# Swaps at the interface of a minibinder and an ArsR family regulator

The starting design was a helical minibinder of 63 residues, modelled with its first two helices against an ArsR family transcriptional regulator. All structures and binding outcomes here were computed, and none was checked by experiment.

Target sequence: MPTPVATPTRQETPAVSDQGSEAPCCVPAHGQESLLAGEAEALALRFKALADPNRLRILSIVSSSPEAETCVCDLSEPLNLGQPTVSHHLKIMVEAGLLHREKRGVWAYYSLVPGALGALAATLAPKV

Starting design: SWIAEGVRIAEDEEDPEFRYDYLMGFKNQPMSDAERRELAALMAEVAKTNPELYREFIEVMAQ

Predicted complex (target, then binder):
């Protein structure tokens, strides 16, 4: 006797709209069909921050760092920029929510904000 | 030059914590004698036009 009645209903939408852990949420669930004004402003800041060759290079260097963080002192040489100019680029990326700044003594260290790049990629991905 | 660009960036910055980071760049990055003279000349002008920034620069360099 076949009883394949159970077309599975186990896809209860989990509470995917939860912001359960740290700021970066894995899966936005509902209310994401259109952007709220504040969300659009935040995304626009992030895209504007990436619209610069040096900031794209900073992003690439930080993303590929083995320790997932980079000091200003390590960015000046590969970018061929003065440290004040590098620090200015880093400020723009911190204010856009792409990087996290942590001061250790006289040195500032920068790391990717978890989930920030994924959220940008999700905005650009076409819906099926 | 990177000296002149750094001074302009610091002049345009309203957030004192980021201004500090920019000014620390002049302390932390090695400079040639020509670069030191360029910085001194630019800061002599800053002392006249933006005394607050000049005071911050002196404080950073005194650390």
């Amino acid at each position: 006797m076949p009883t394949p009645v159970a077309t599975p209903t186990r896809q209860e939408t989990p509470a995917v709209s939860d912001q359960g852990s740290e700021a970066p949420c894995c899966v936005p669930a509902h209310g994401q069909e259109s952007l709220l004004a504040g969300e659009a402003e935040a995304l626009a800041l992030r895209f504007k921050a990436l619209a610069d060759p040096n900031r794209l290079r900073i992003l690439s260097i930080v993303s590929s760092s083995p320790e997932a963080e980079t000091c200003v002192c390590d960015l000046s040489e590969p970018l061929n920029l003065g440290q004040p100019t590098v620090s200015h680029h880093l400020k723009i990326m911190v204010e856009a929510g792409l990087l996290h700044r942590e001061k250790r003594g006289v040195w500032a260290y920068y790391s990717l904000v978890p989930g920030a790049l994924g959220a940008l990629a999700a905005t650009l991905a076409p819906k099926v | 030059s990177w000296i002149a660009e750094g001074v302009r960036i610091a002049e345009d910055e309203e957030d004192p914590e980021f201004r500090y980071d920019y000014l620390m760049g002049f302390k932390n990055q090695p400079m040639s004698d020509a670069e030191r003279r360029e910085l001194a000349a630019l800061m002599a002008e800053v002392a006249k036009t933006n005394p607050e920034l000049y005071r911050e620069f002196i404080e950073v360099m005194a650390q």

The binder's first helix followed a target helix, with Trp2 against the target's Gly82 and Pro84, Glu5 at Thr85, and Ile9 across Thr85 and His88. Just beyond it, binder Glu13 paired with target Lys91. From the binder's second helix, Phe18 also met Lys91, Asp21 paired with Arg101, Tyr22 and Phe26 gathered around Pro84, and Asn28 reached Trp107. Binder Gln29, in the next loop, held the backbone of target Gln83.

## Step 1: E5L

Binder Glu5, which lay against target Thr85 and hydrogen-bonded to it, became leucine. Predicted binding was far weaker. The model could no longer place the binder reliably, suggesting that a hydrocarbon was a poor substitute for a polar group beside the threonine hydroxyl.

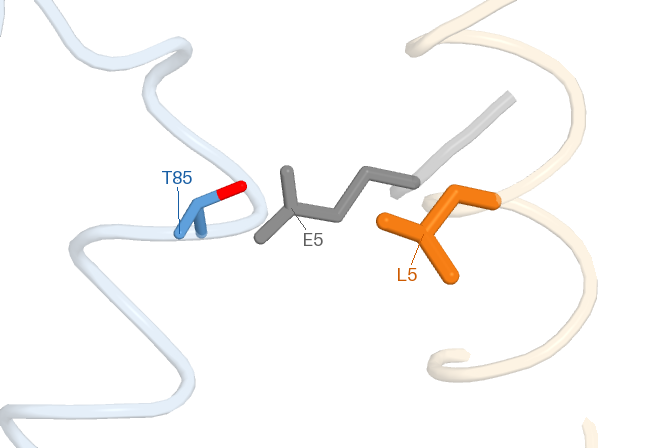
E5L beside target Thr85, with the old side chain in gray, the new one in orange and the target in blue. Here and below, any dashes link polar atoms that lie close in one sampled model; the discussion ignores those that don't recur across predictions.

## Step 2: E13L

Leucine replaced binder Glu13, the loop residue salt-bridged to target Lys91. The variant ranked far lower than the start. No dependable binding arrangement emerged, probably because leucine had no charge to offer the lysine.

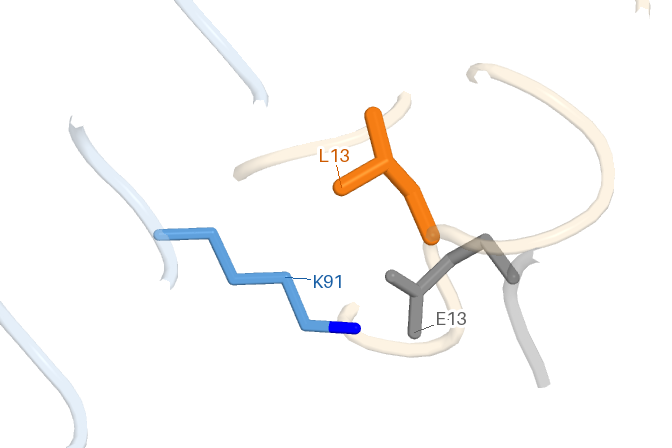
E13L beside target Lys91.

## Step 3: E5D

Binder Glu5, the hydrogen-bond partner of target Thr85, was shortened to aspartate. Predicted binding was about the same, and the start remained the running best. Asp5 only grazed Thr85. Taken with the leucine result, this suggested that polarity or charge mattered more here than that particular hydrogen bond.

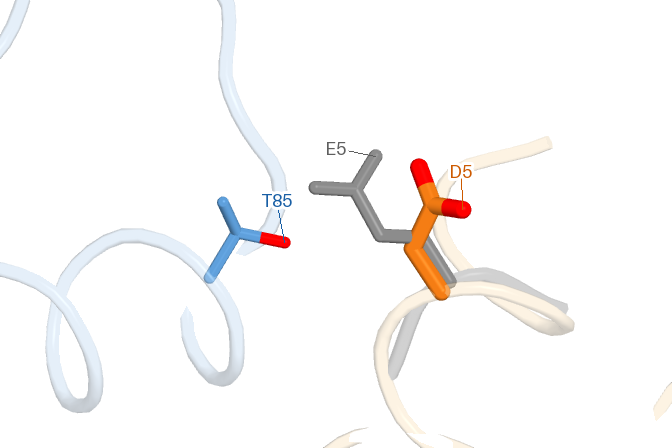
E5D beside target Thr85.

## Step 4: N28F

Binder Asn28, resting against target Trp107 at the end of the second helix, became phenylalanine. The design was predicted to bind worse. It adopted a different pose, with Phe28 against the target's Ile58, Val62, Thr70, Leu90, Leu99, Tyr110 and Ser111, and its backbone hydrogen-bonded to that of Thr70. The ring may have drawn the binder toward this largely hydrophobic patch at the expense of the original fit.

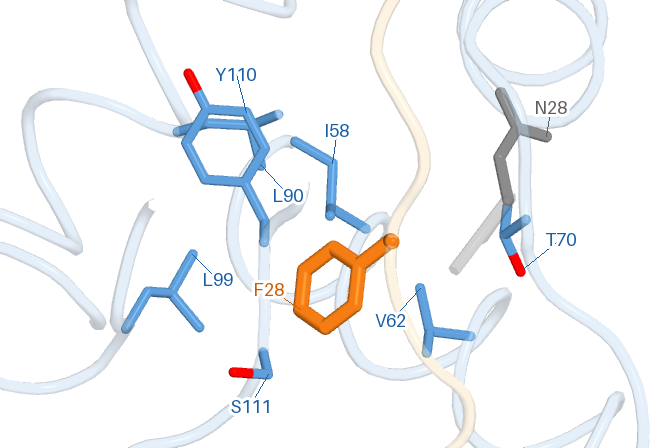
N28F, with the old binder laid onto the new pose, among target residues including Ile58, Val62, Thr70 and Tyr110.

## Step 5: F18E

In the second helix, binder Phe18 leaned on target Lys91 and was swapped for glutamate. By the model, this variant was far less likely to bind. It had no reliable placement, although an acid might have paired with the lysine. A ring covering the lysine's hydrocarbon stem was probably more useful, especially as binder Glu13 already supplied a countercharge.

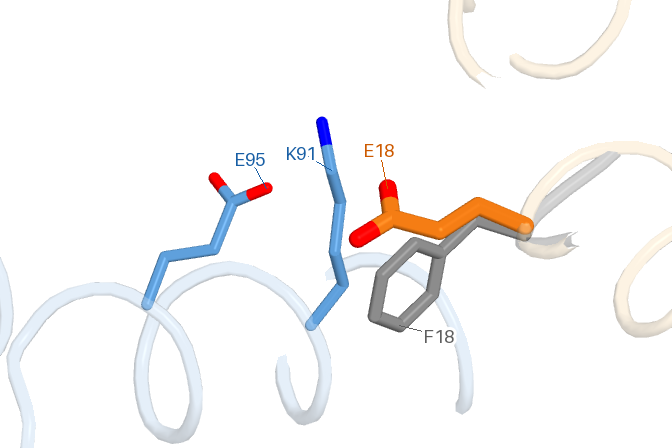
F18E laid onto the earlier design's pose, with target Lys91 and Glu95.

## Step 6: Q29E

Binder Gln29, which touched target Gly82 and Gln83 and hydrogen-bonded to the Gln83 backbone, became glutamate. The modelled interface deteriorated sharply. Glu29 still touched Gln83 and bonded to its backbone, and it traded the Gly82 contact for a hydrogen bond to target Ser76. These contacts did not explain so large a drop, though partly burying a charge may have been costly.

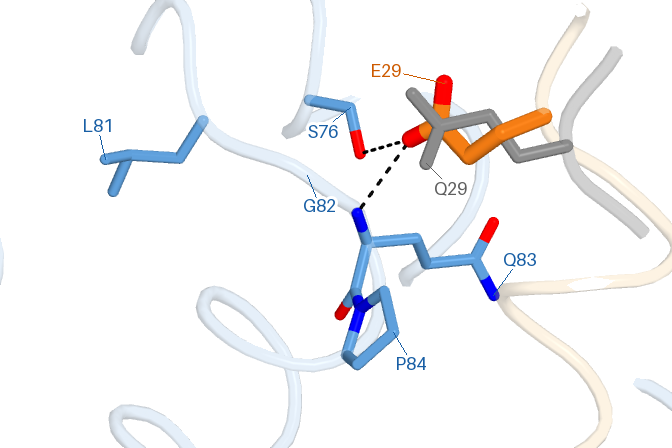
Q29E with target Ser76, Gly82 and Gln83.

## Step 7: F18Y

Tyrosine replaced binder Phe18, adding a hydroxyl to the ring beside target Lys91. The design ranked higher and became the running best. Tyr18 kept the lysine contact and also reached target Arg101. Unlike glutamate, it preserved the aromatic surface, and its polar tip plausibly suited these charged neighbours.

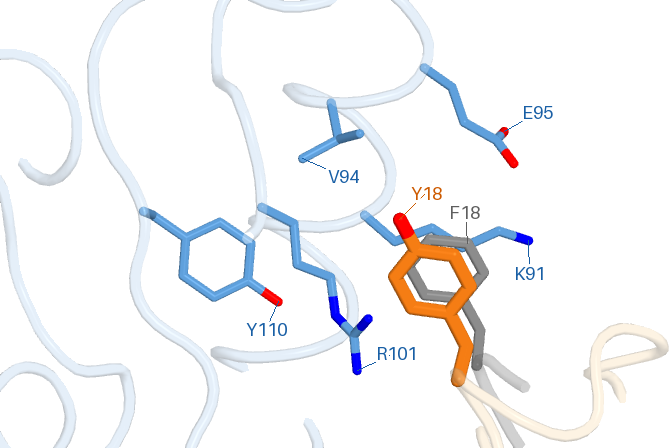
F18Y with target Lys91, Val94, Glu95, Arg101 and Tyr110.

## Step 8: E17W

In the running best, Glu17 on the binder's second helix formed a salt bridge with target Arg101. Swapping it for tryptophan made predicted binding far weaker. The model found no convincing pose, which could have reflected the indole's bulk, the lost negative charge, or both.

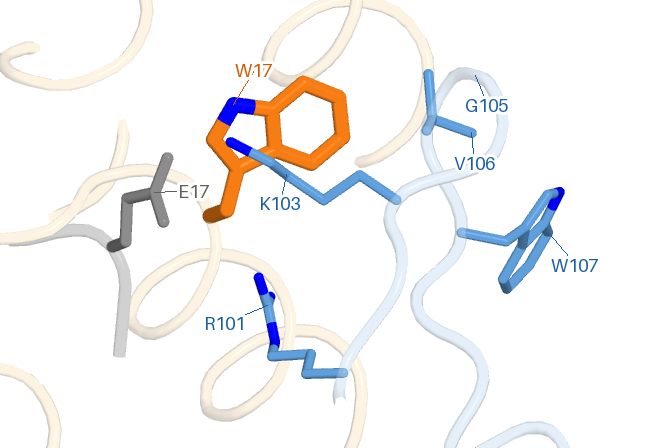
E17W with target Arg101, Lys103, Val106 and Trp107.

## Step 9: W2L

Binder Trp2, covering target Gly82 and Pro84, became leucine. The variant ranked far lower. Leu2 touched target Leu81 instead of either former partner. Glycine and proline offer good surfaces for a broad, flat ring, and the smaller, branched leucine probably could not cover them in the same way.

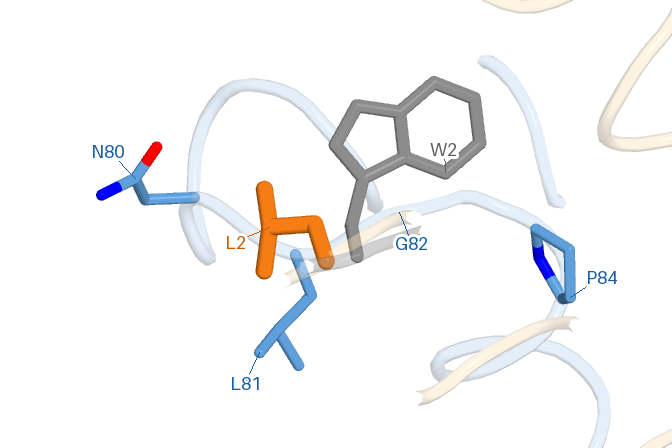
W2L with target Leu81, Gly82 and Pro84.

## Step 10: Y22F

Binder Tyr22 sat against target Pro84, Ser87 and His88, and the swap to phenylalanine removed only its hydroxyl. The design was far less likely to bind, by the model, and its pose became uncertain. The earlier contacts showed no hydrogen bond to account for this, although a polar role near the serine and histidine seemed plausible.

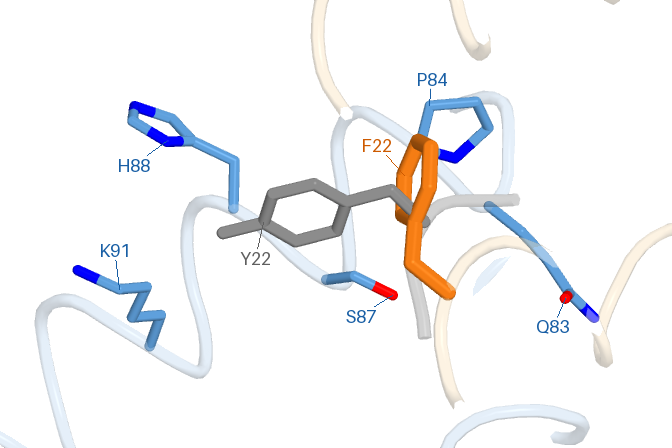
Y22F with target Pro84, Ser87 and His88.

## Step 11: I9L

Binder Ile9, lying across target Thr85 and His88, became its isomer leucine. The modelled interface improved, and the swap joined F18Y in the running best. Leu9 rested against His88, while binder Tyr22 gained a hydrogen bond to that histidine. Moving the side chain's branch outward may have let these residues settle together. The new bond also supported a polar role for the Tyr22 hydroxyl.

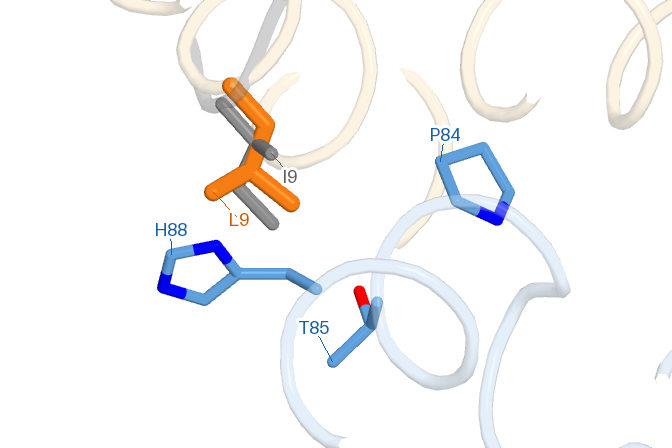
I9L with target Pro84, Thr85 and His88.

## Step 12: N50D

Binder Asn50, a loop residue without any persistent target contact, became aspartate. Predicted binding was essentially unchanged, and the swap was not kept. Asp50 likewise stayed clear of the target, presumably too far away for its charge to matter.

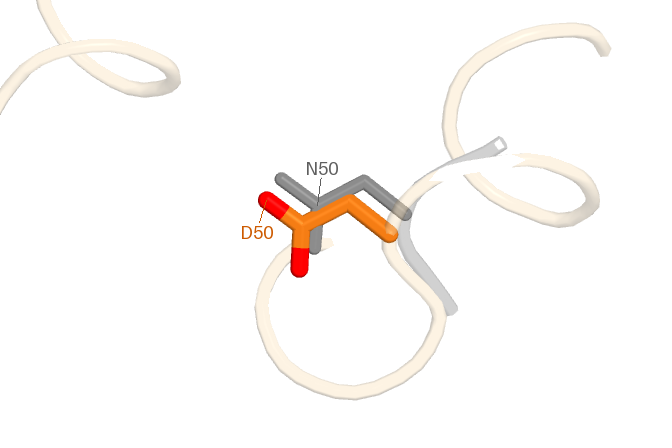
N50D, with no target residue near enough to be drawn.

## Step 13: N28Q

Binder Asn28, against target Trp107, was lengthened to glutamine. The design was predicted to bind better and became the running best, carrying F18Y and I9L with it. Gln28 stayed against Trp107 and hydrogen-bonded to target Gln83 and the backbone of target Val106. Elsewhere, binder Gln29 renewed its packing against Gln83, while binder Tyr18 lost touch with Arg101. The extra methylene probably brought the amide within reach of polar partners, whose bonds a phenylalanine side chain could not have made.

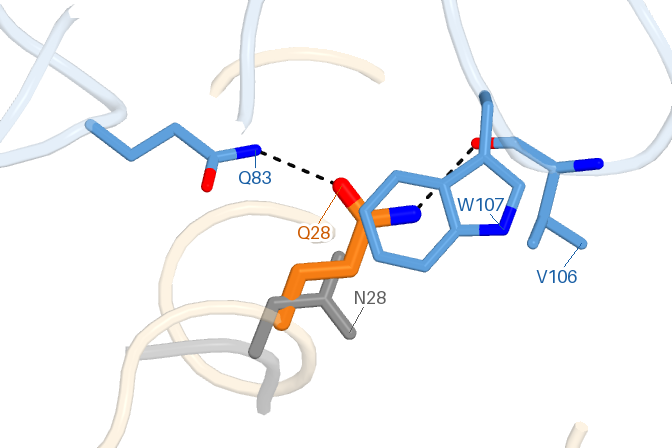
N28Q with target Gln83, Val106 and Trp107.

## Step 14: E13D

Binder Glu13, which both lay along target Lys91 and paired with its charge, became aspartate. The variant ranked about level with the running best, so glutamate stayed. Asp13 lost the packing but retained the salt bridge. Set beside E13L, this pointed to charge as the main requirement.

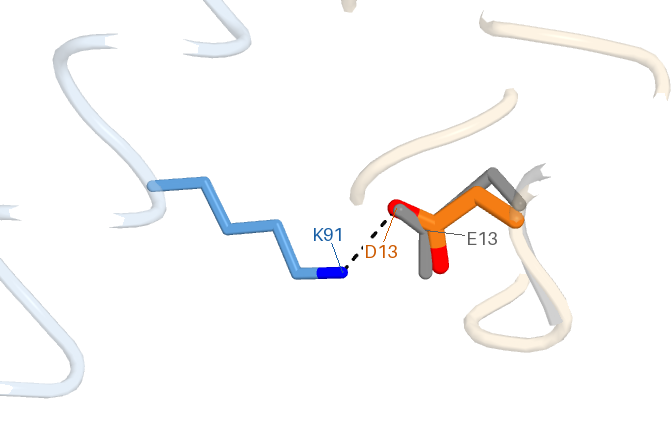
E13D beside target Lys91.

## Step 15: L9G

Binder Leu9, by now touching both Thr85 and His88 on the target, became glycine. Predicted binding was far weaker. Gly9 made no lasting contact, and binder Glu5 also lost its packing against Thr85. Removing the side chain likely left a gap, and glycine's flexibility may have loosened the first helix.

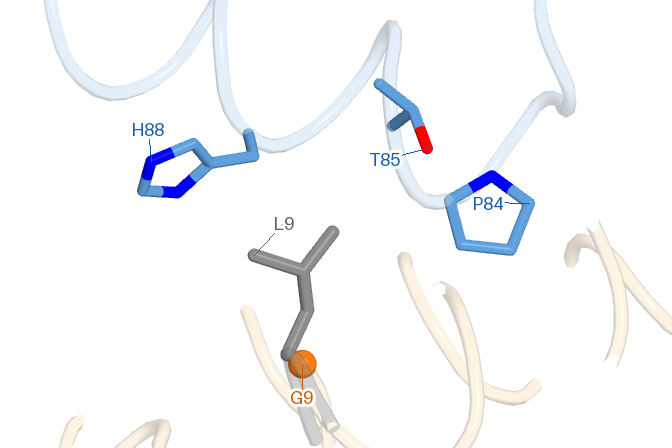
L9G with target Pro84, Thr85 and His88.

## Step 16: M24Q

Glutamine replaced Met24, which rested against target Val106 from the binder's second helix. The modelled interface was about as good as before, and methionine was retained. Gln24 merely brushed Val106, while binder Tyr18 regained contact with target Arg101. Either the methionine contact contributed little or the changes offset each other.

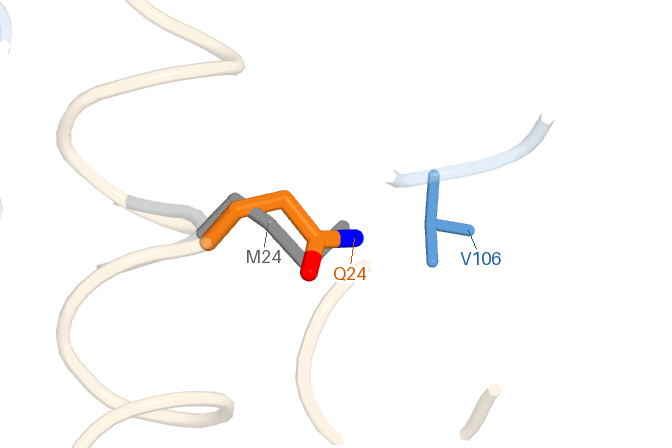
M24Q beside target Val106.

## Step 17: E17D

Binder Glu17, salt-bridged to target Arg101, was shortened to aspartate. Predicted binding held about steady, leaving the running best unchanged. Asp17 scarcely reached the arginine, so the direct bridge appeared dispensable, perhaps because binder Tyr18 again met Arg101. The tryptophan result thus more likely reflected bulk or the removal of a nearby negative charge.

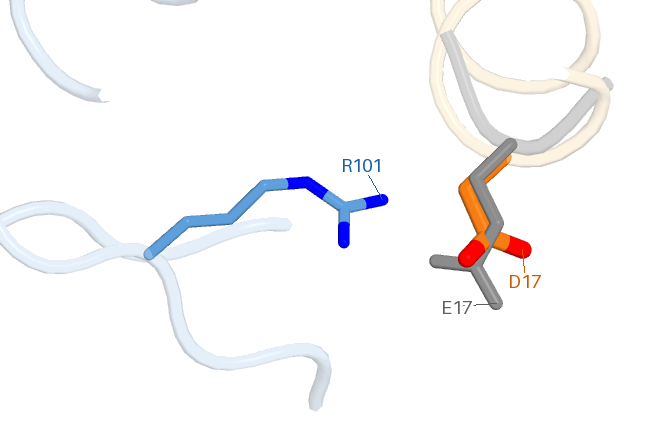
E17D beside target Arg101.

## The design with I9L, F18Y and N28Q

The overall best came from step 13. It carried I9L, F18Y and N28Q, ranked far higher than the start, and had a confidently predicted interface.

Final design: SWIAEGVRLAEDEEDPEYRYDYLMGFKQQPMSDAERRELAALMAEVAKTNPELYREFIEVMAQ

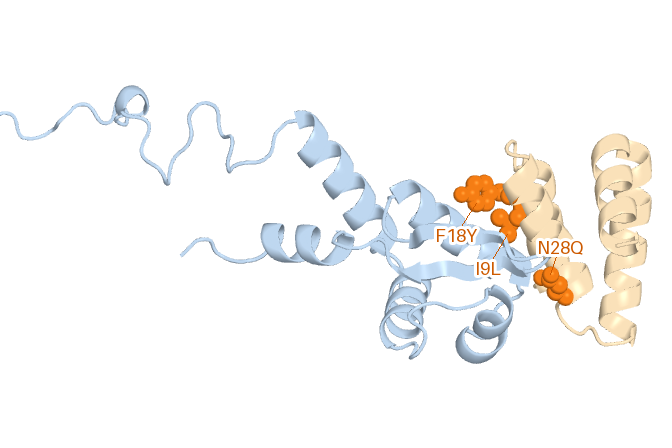
The final complex, with the target in pale blue, the binder in pale orange, and the side chains changed by I9L, F18Y and N28Q as orange spheres.

## What the predictions favored against this target

The predictions favored close coverage of the target from Gly82 to Lys91. On the binder, that meant a broad ring at position 2 over Gly82 and Pro84, leucine at 9 against Thr85 and His88, and tyrosine at 22 hydrogen-bonding to His88. Target Lys91 was best served by an aromatic residue at binder position 18, preferably tyrosine, together with an acid at 13. Neutral glutamines at binder positions 28 and 29 suited target Gln83 and the nearby backbone.

Either acid was tolerated at binder positions 5, 13 and 17, as was glutamine at 24. Binder Tyr20, Asp21 and Phe26 contacted target Lys103, Arg101 and Pro84, respectively, but were never swapped, so their importance remained untested.

The swaps to avoid, by the model, were those that put hydrophobic side chains in place of the acids at 5, 13 and 17 or the amide at 28, introduced glutamate at 18 or 29, shrank the side chains at 2 or 9, or removed the hydroxyl at 22.